# Designing a nanobody against the Xre regulator

The target is the HTH-type transcriptional regulator Xre, from Bacillota.

Target sequence: MENVIIAKRLVELRGVRTQKEVAESLGISISALSMYEIGQRIPRDEVKIKIAKYYGKSVQDIFFKQ

Starting nanobody, numbered sequentially along the chain: QVQLVETGGGLVQAGGSLRLSCVASGGKVSNMHMGWFRQAPGKERDFVAGIHKYTGSTYYQDSVKGRFTISRDNAKNTVYLQMNSLKPEDTAVYYCKARWLSYDDDGKEYYVWGRGTLVTVSS

In silico complex, binder last:
Amino acid sequence: MENVIIAKRLVELRGVRTQKEVAESLGISISALSMYEIGQRIPRDEVKIKIAKYYGKSVQDIFFKQ
Amino acid sequence: QVQLVETGGGLVQAGGSLRLSCVASGGKVSNMHMGWFRQAPGKERDFVAGIHKYTGSTYYQDSVKGRFTISRDNAKNTVYLQMNSLKPEDTAVYYCKARWLSYDDDGKEYYVWGRGTLVTVSS
């Protein structure tokens, strides 16, 4: 359940950008980003911070808000 | 079907300004993620600027922040790209893109590109 909510937030935050562009900016693989966006994996804490900074949101708003 | 038509490209001197327009039909710009990409000769099509559906929050590639502004006019169903302080490296064909998900189709992703408009920045 949490993974699905987080995944939907990530897909919406990405907007018009491609997974390639976002993954490159985050320094992660396209495969890893895809797994986060389909709810198959939750990022490690260090990656959560990178994602939040990239999208201009807090870690809480993306990963811990209900 | 959604169609996008870009206008406003042309030749401009470095330091100059241009405003690009993207008129949408077959869909509302407020219901789609809208954005601009550009492609210089021999290069990949790269992200430039985007605007989120519903909220209208904007985001930019670092190289254009502070110089380019994306906006939309929902009444005219149009998205704009105001380009200021243009540099020769901004020379490219600029493309409008729309992206949306259809939850009636299990969240299937849809997207469309415009035909592009050429921007040439001379030194």

Every structure here is a computed model, and every binding outcome is a prediction drawn from those models rather than a measurement.

## Trial 1: M34->I

The binder's M34, in CDR1, only grazes the target's V16. M34->I, compared with the starting design, is predicted to reduce affinity. Isoleucine grazes V16 too, so the contacts don't explain the drop. The starting sequence remains the working design.

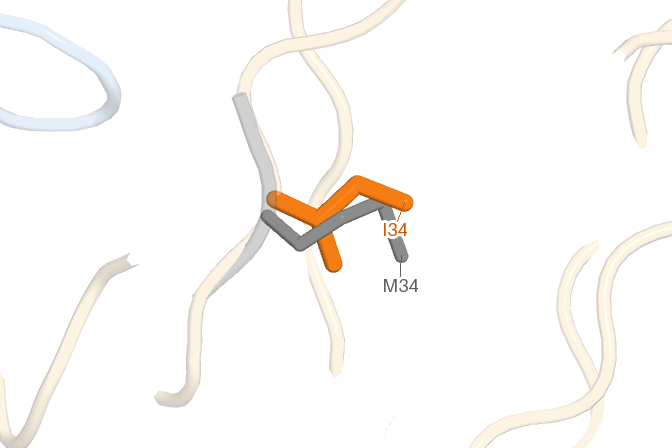
M34->I, with no target residue near enough to draw; close-ups show the old side chain in gray, the new one in orange and target residues in blue. Throughout, dashed lines are the polar contacts of just the one model drawn; the description keeps to bonds found in a majority of the models.

## Trial 2: G35->R

Next along CDR1, G35 lies at the edge of contact with the target's V16. Predicted binding strength for the G35->R variant is far lower than for the working design, and glycine stays. The model cannot place this binder reliably. Glycine has no side chain, so a long, charged arginine probably crowds the space V16 needs.

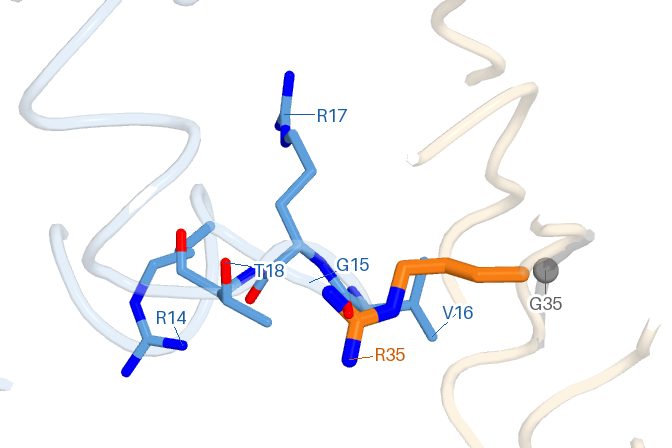
G35->R overlaid on the earlier design's pose, with target residues R14 to T18.

## Trial 3: G35->H + G50->K

The binder's G35 and its CDR2 glycine, G50, both brush the target's V16. G35->H + G50->K yields a binder expected to grip the target much less firmly than the working design, so neither is kept. No dependable complex emerges. Added bulk around V16 is a plausible cause, though the two replacements can't be judged separately.

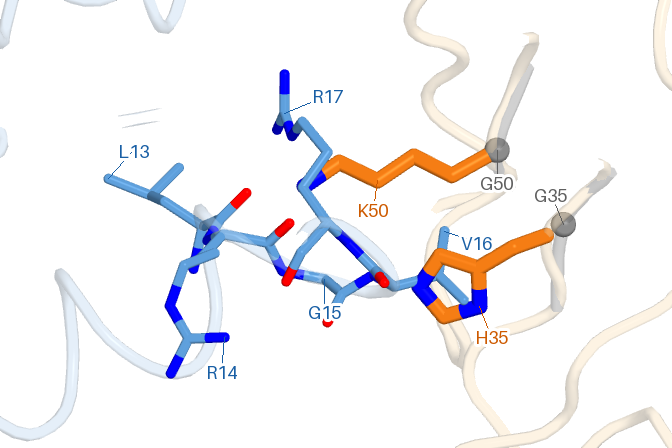
G35->H + G50->K overlaid on the earlier design's pose, with target residues L13 to R17.

## Trial 4: K53->R

K53, in CDR2, makes only glancing contact with E12 on a target helix. The K53->R variant is predicted to bind more tightly than the working design, and takes over that role.

R53 forms a salt bridge with E12, and the binder's L101 now rests against the target's V11. Both lysine and arginine are positive, but arginine reaches slightly farther and ends in a flat guanidinium group well suited to a carboxylate. That geometry likely turns a near miss into a useful pairing.

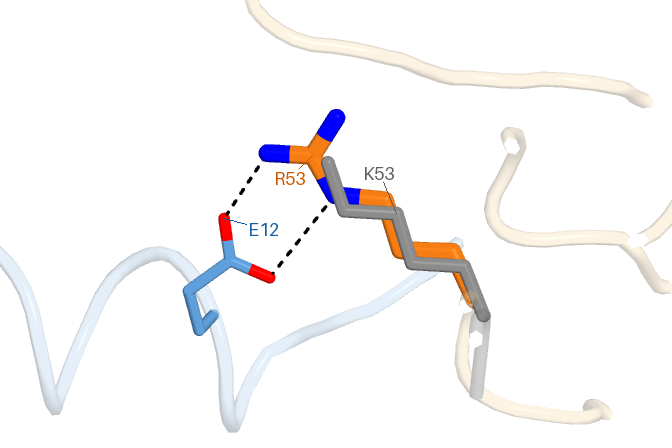
K53->R beside the target's E12.

## Trial 5: Y59->N

Y59, in CDR2, hydrogen-bonds to the backbone of the target's V16 and lies against V16 and R17. Y59->N is predicted to reduce affinity sharply relative to the working design, and is dropped. The binder's placement becomes uncertain. Asparagine can form hydrogen bonds, but it probably lacks both the reach of tyrosine's hydroxyl and the packing surface of its ring.

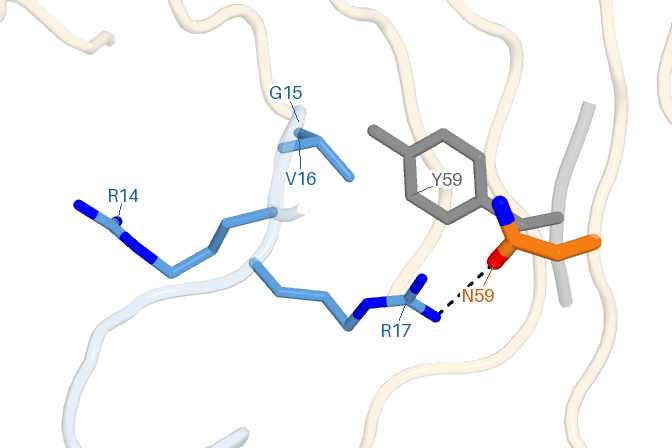
Y59->N with target residues R14 to R17.

## Trial 6: Y103->L

The binder's Y103, in CDR3, has no lasting contact with the target. Modeled binding strength for Y103->L seems level with the working design. Leucine makes no consistent contact either, which suggests this side chain contributes little to the interface. Tyrosine stays.

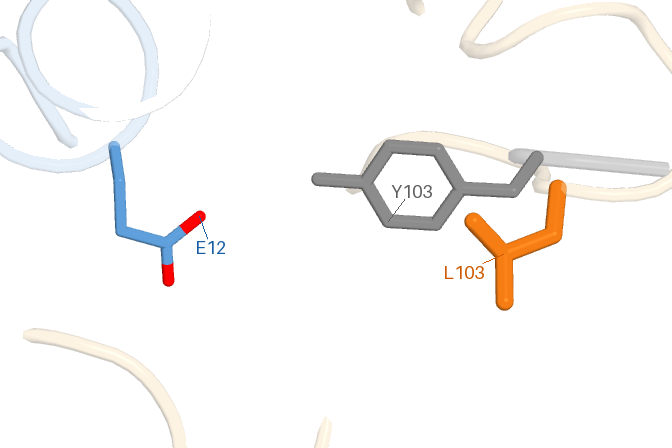
Y103->L with the target's E12.

## Trial 7: H33->N

H33, in CDR1, hydrogen-bonds to the target's E12 and nestles against E12, G15 and V16. H33->N yields a binder predicted to grip less firmly than the working design, so it is set aside. N33 still meets G15 and V16 but loses E12 altogether. Although polar, asparagine is probably too short to hold the glutamate.

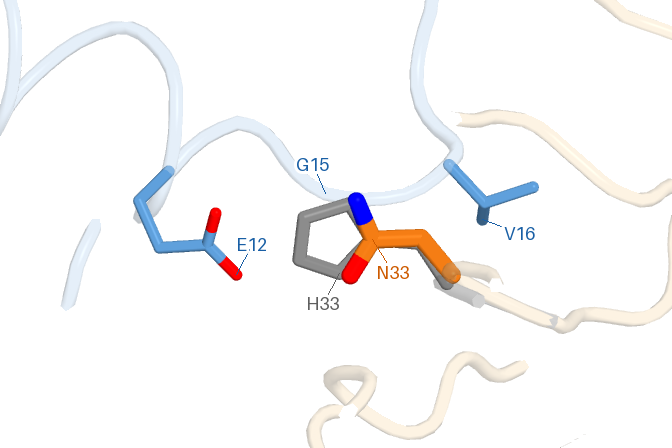
H33->N with the target's E12, G15 and V16.

## Trial 8: H33->F

This replacement puts a different ring in place of the binder's H33, the hydrogen-bond partner of the target's E12. The H33->F variant is expected to bind far less tightly than the working design, and is not kept.

F33 touches E12, G15 and V16 as histidine does, but cannot form the hydrogen bond. Other binder contacts shift too: Y54 gains contact with E12, while H52 loses its hydrogen bond to the target's L13 backbone, R99 leaves V16 and L101 leaves V11. A larger, nonpolar ring seems to unsettle the surrounding fit.

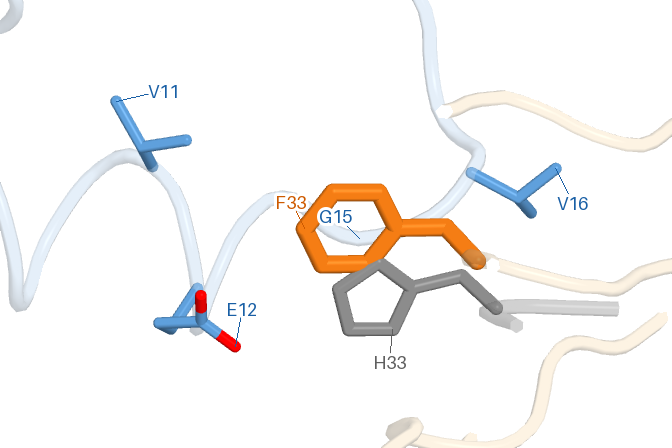
H33->F with the target's V11, E12, G15 and V16.

## Trial 9: H33->L

Leucine now takes the binder's H33 position, facing the target's E12, G15 and V16. H33->L is predicted to reduce affinity greatly compared with the working design, so histidine remains. The model finds no convincing arrangement. All three single replacements here fare worse, the nonpolar ones most, suggesting that the site favors a polar group able to reach E12.

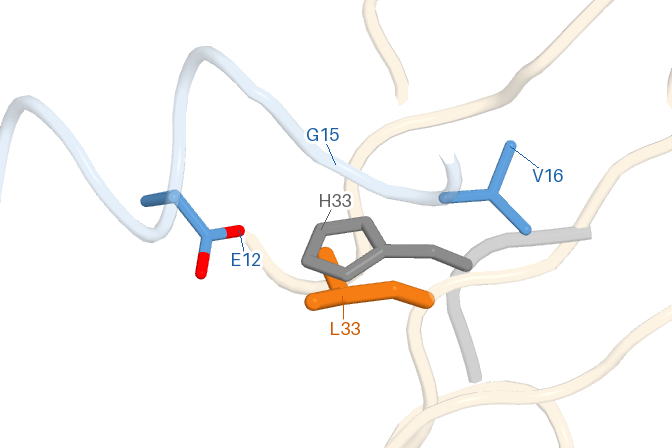
H33->L with the target's E12, G15 and V16.

## Trial 10: R99->V

R99, in CDR3, hydrogen-bonds to the backbone of the target's G15 and touches V16, but its positive charge sits near the target's equally positive R14. Computed binding strength for R99->V is higher than for the working design, and the replacement is carried forward alongside R53.

V99 keeps the V16 contact and gives up the hydrogen bond. Relief from charge repulsion probably outweighs that loss, and a compact hydrophobic side chain is a natural neighbor for the target's valine.

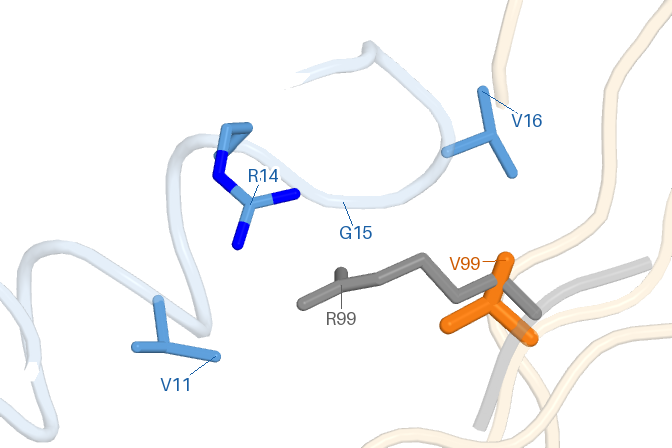
R99->V with the target's V11, R14, G15 and V16.

## Trial 11: L101->E

The binder's L101, in CDR3, leans on V11 in the target helix. L101->E yields a binder predicted to grip much less firmly than the working design, and leucine stays. E101 finds no stable partner, and the binder's H52 loses its hydrogen bond to the target's L13 backbone. Glutamate likely suits V11's nonpolar surface poorly, and the target's nearby E12 may repel it.

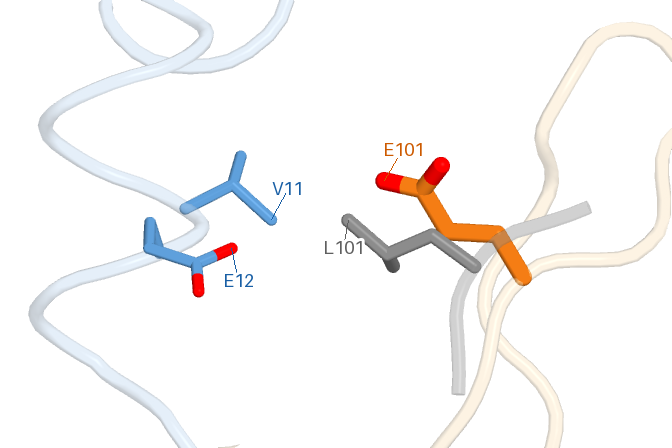
L101->E with the target's V11 and E12.

## Trial 12: G50->L + R53->E

In CDR2, G50 skims the target's V16, while R53 makes the salt bridge to E12. The G50->L + R53->E variant is predicted to bind far less tightly than the working design, and both replacements are discarded. The modeled complex is unreliable. Leucine may crowd V16, and glutamate would face a like charge at E12; either or both could be responsible.

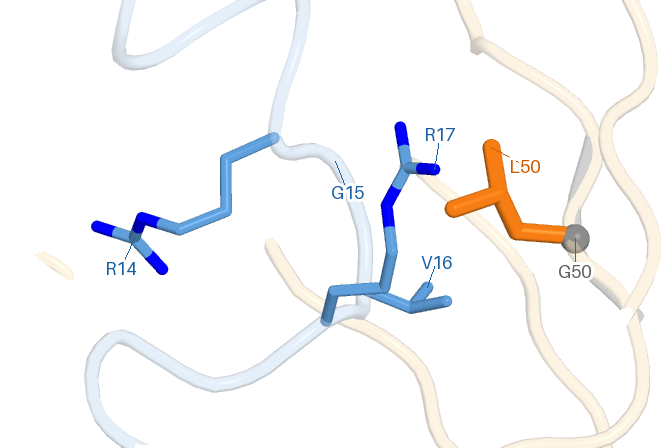
G50->L overlaid on the earlier design's pose, with target residues R14 to R17.

## Trial 13: E109->L

E109, in CDR3, forms a salt bridge with the target's R14. E109->L is predicted to leave affinity about where the working design has it. The bridge disappears and L109 settles against the target's V11, so a hydrophobic contact may be making up for a charged one. With no clear gain, E109 stays.

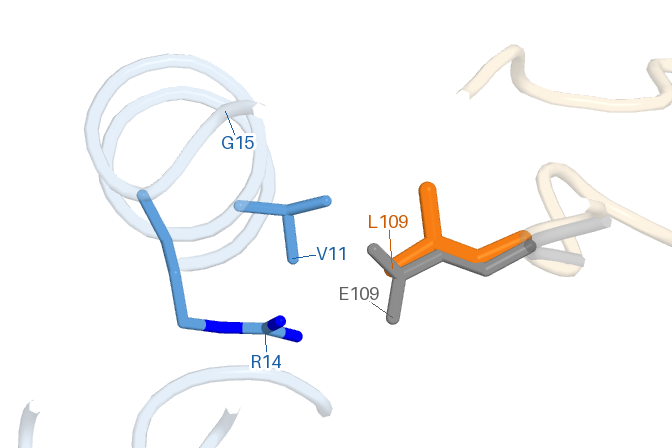
E109->L with the target's V11, R14 and G15.

## Trial 14: E109->V

A smaller hydrophobic residue now replaces the binder's E109, the partner of the target's R14. Predicted binding strength for E109->V seems on a par with the working design, which is unchanged. V109 only brushes the target's V11, while the binder's L101 gains contact with E12. Since both leucine and valine are tolerated, the salt bridge looks dispensable.

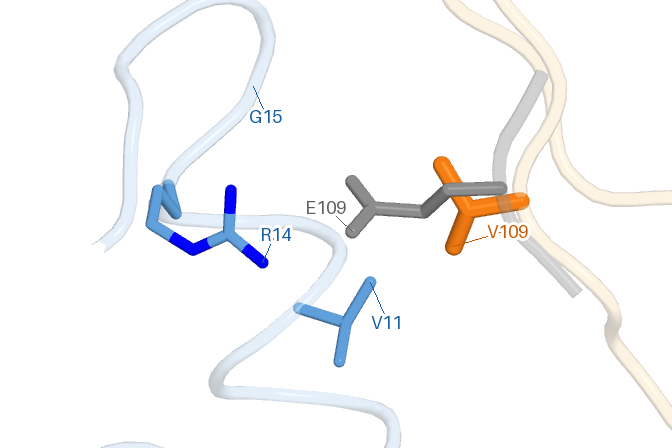
E109->V with the target's V11, R14 and G15.

## Trial 15: H33->K + Y59->W

The binder's H33 hydrogen-bonds to the target's E12 and touches G15, while Y59 bonds to the V16 backbone and lies against V16 and R17. H33->K + Y59->W yields a binder expected to grip far less firmly than the working design, so neither is adopted.

No trustworthy binding arrangement appears. Lysine could in principle pair with E12 but lacks histidine's compact ring, and tryptophan is bulkier than tyrosine and has no hydroxyl. This trial can't tell their effects apart.

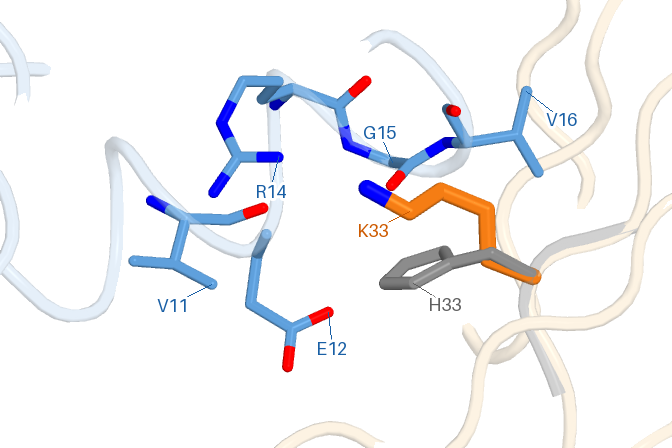
H33->K overlaid on the earlier design's pose, with the target's V11, E12, R14, G15 and V16.

## Trial 16: G35->T + G50->A

The two binder glycines bordering the target's V16 receive small side chains. The G35->T + G50->A variant is predicted to bind much less tightly than the working design, and the glycines stay. Again the model cannot settle on a placement. Even modest additions may leave too little room for V16, or disturb the binder's backbone, though it is unclear which replacement matters more.

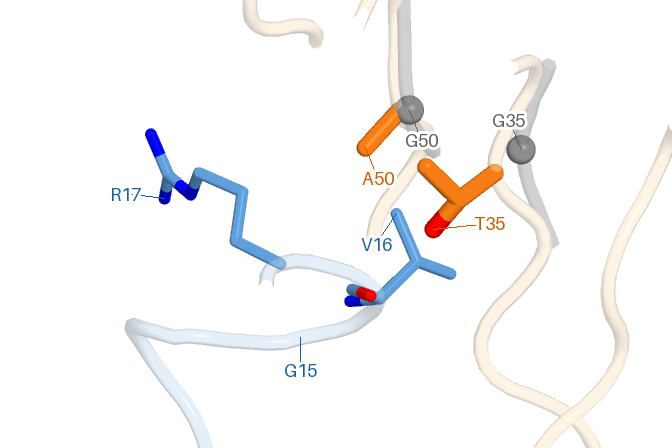
G35->T + G50->A overlaid on the earlier design's pose, with the target's G15, V16 and R17.

## Trial 17: D104->Y + G107->N

Neither D104 nor G107, both in CDR3, keeps up any contact with the target. D104->Y + G107->N is predicted to enhance affinity over the working design, and both are kept.

Y104 remains out of regular contact, and N107 just grazes the target's K8, too little to explain the gain. A change in loop shape or charge may be involved, but neither replacement can be credited alone.

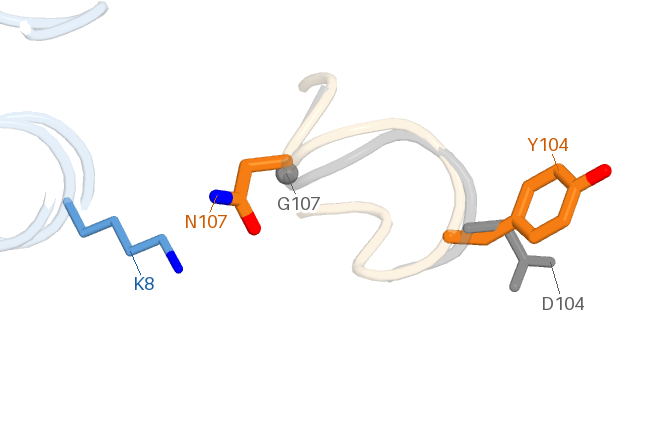
D104->Y + G107->N with the target's K8.

## The final design

The best design carries K53->R + R99->V + D104->Y + G107->N. It is predicted to bind far more strongly than the starting nanobody, and its interface is modeled with confidence.

Final sequence: QVQLVETGGGLVQAGGSLRLSCVASGGKVSNMHMGWFRQAPGKERDFVAGIHRYTGSTYYQDSVKGRFTISRDNAKNTVYLQMNSLKPEDTAVYYCKAVWLSYYDDNKEYYVWGRGTLVTVSS

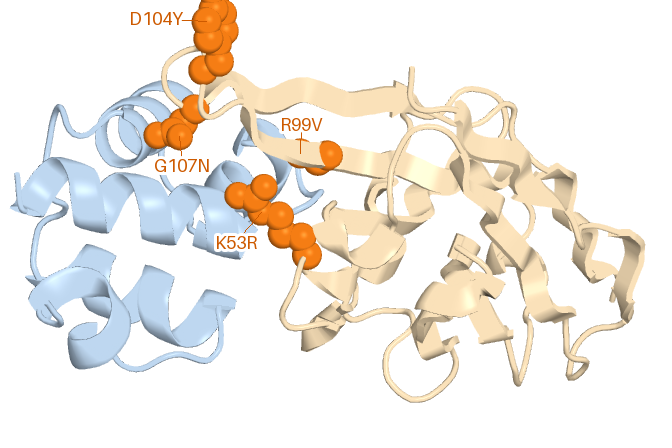
The final complex, with the target in pale blue, the binder in pale orange and side chains that differ from the start as orange spheres.

## What this target wants from a binder

The predictions favor a close fit around the target's G15 to R17 loop and the helix just before it. At the target's E12, they favor histidine at binder position 33 for a hydrogen bond and arginine at 53 for a salt bridge. Around the target's V16, they favor tyrosine at 59, whose ring and hydroxyl both engage the loop, and a small, uncharged valine at 99. The target's V11 is best met by a hydrophobic residue such as the binder's L101.

Other modeled contacts go untested. The binder's F37 and F47 cover the target's V16, with F47 also reaching R17 and E21. The binder's H52 and K97 hydrogen-bond to the target backbone, and its E44 pairs with the target's K20.

The predictions argue against a positive charge at binder position 99, a negative one at 101, nonpolar residues at 33, and isoleucine in place of M34. They also favor leaving G35 and G50 without side chains, although G50 is only ever changed alongside another residue. Positions 103 and 109 look more forgiving, and Y104 with N107 is favored as a pair, for reasons the contacts leave open.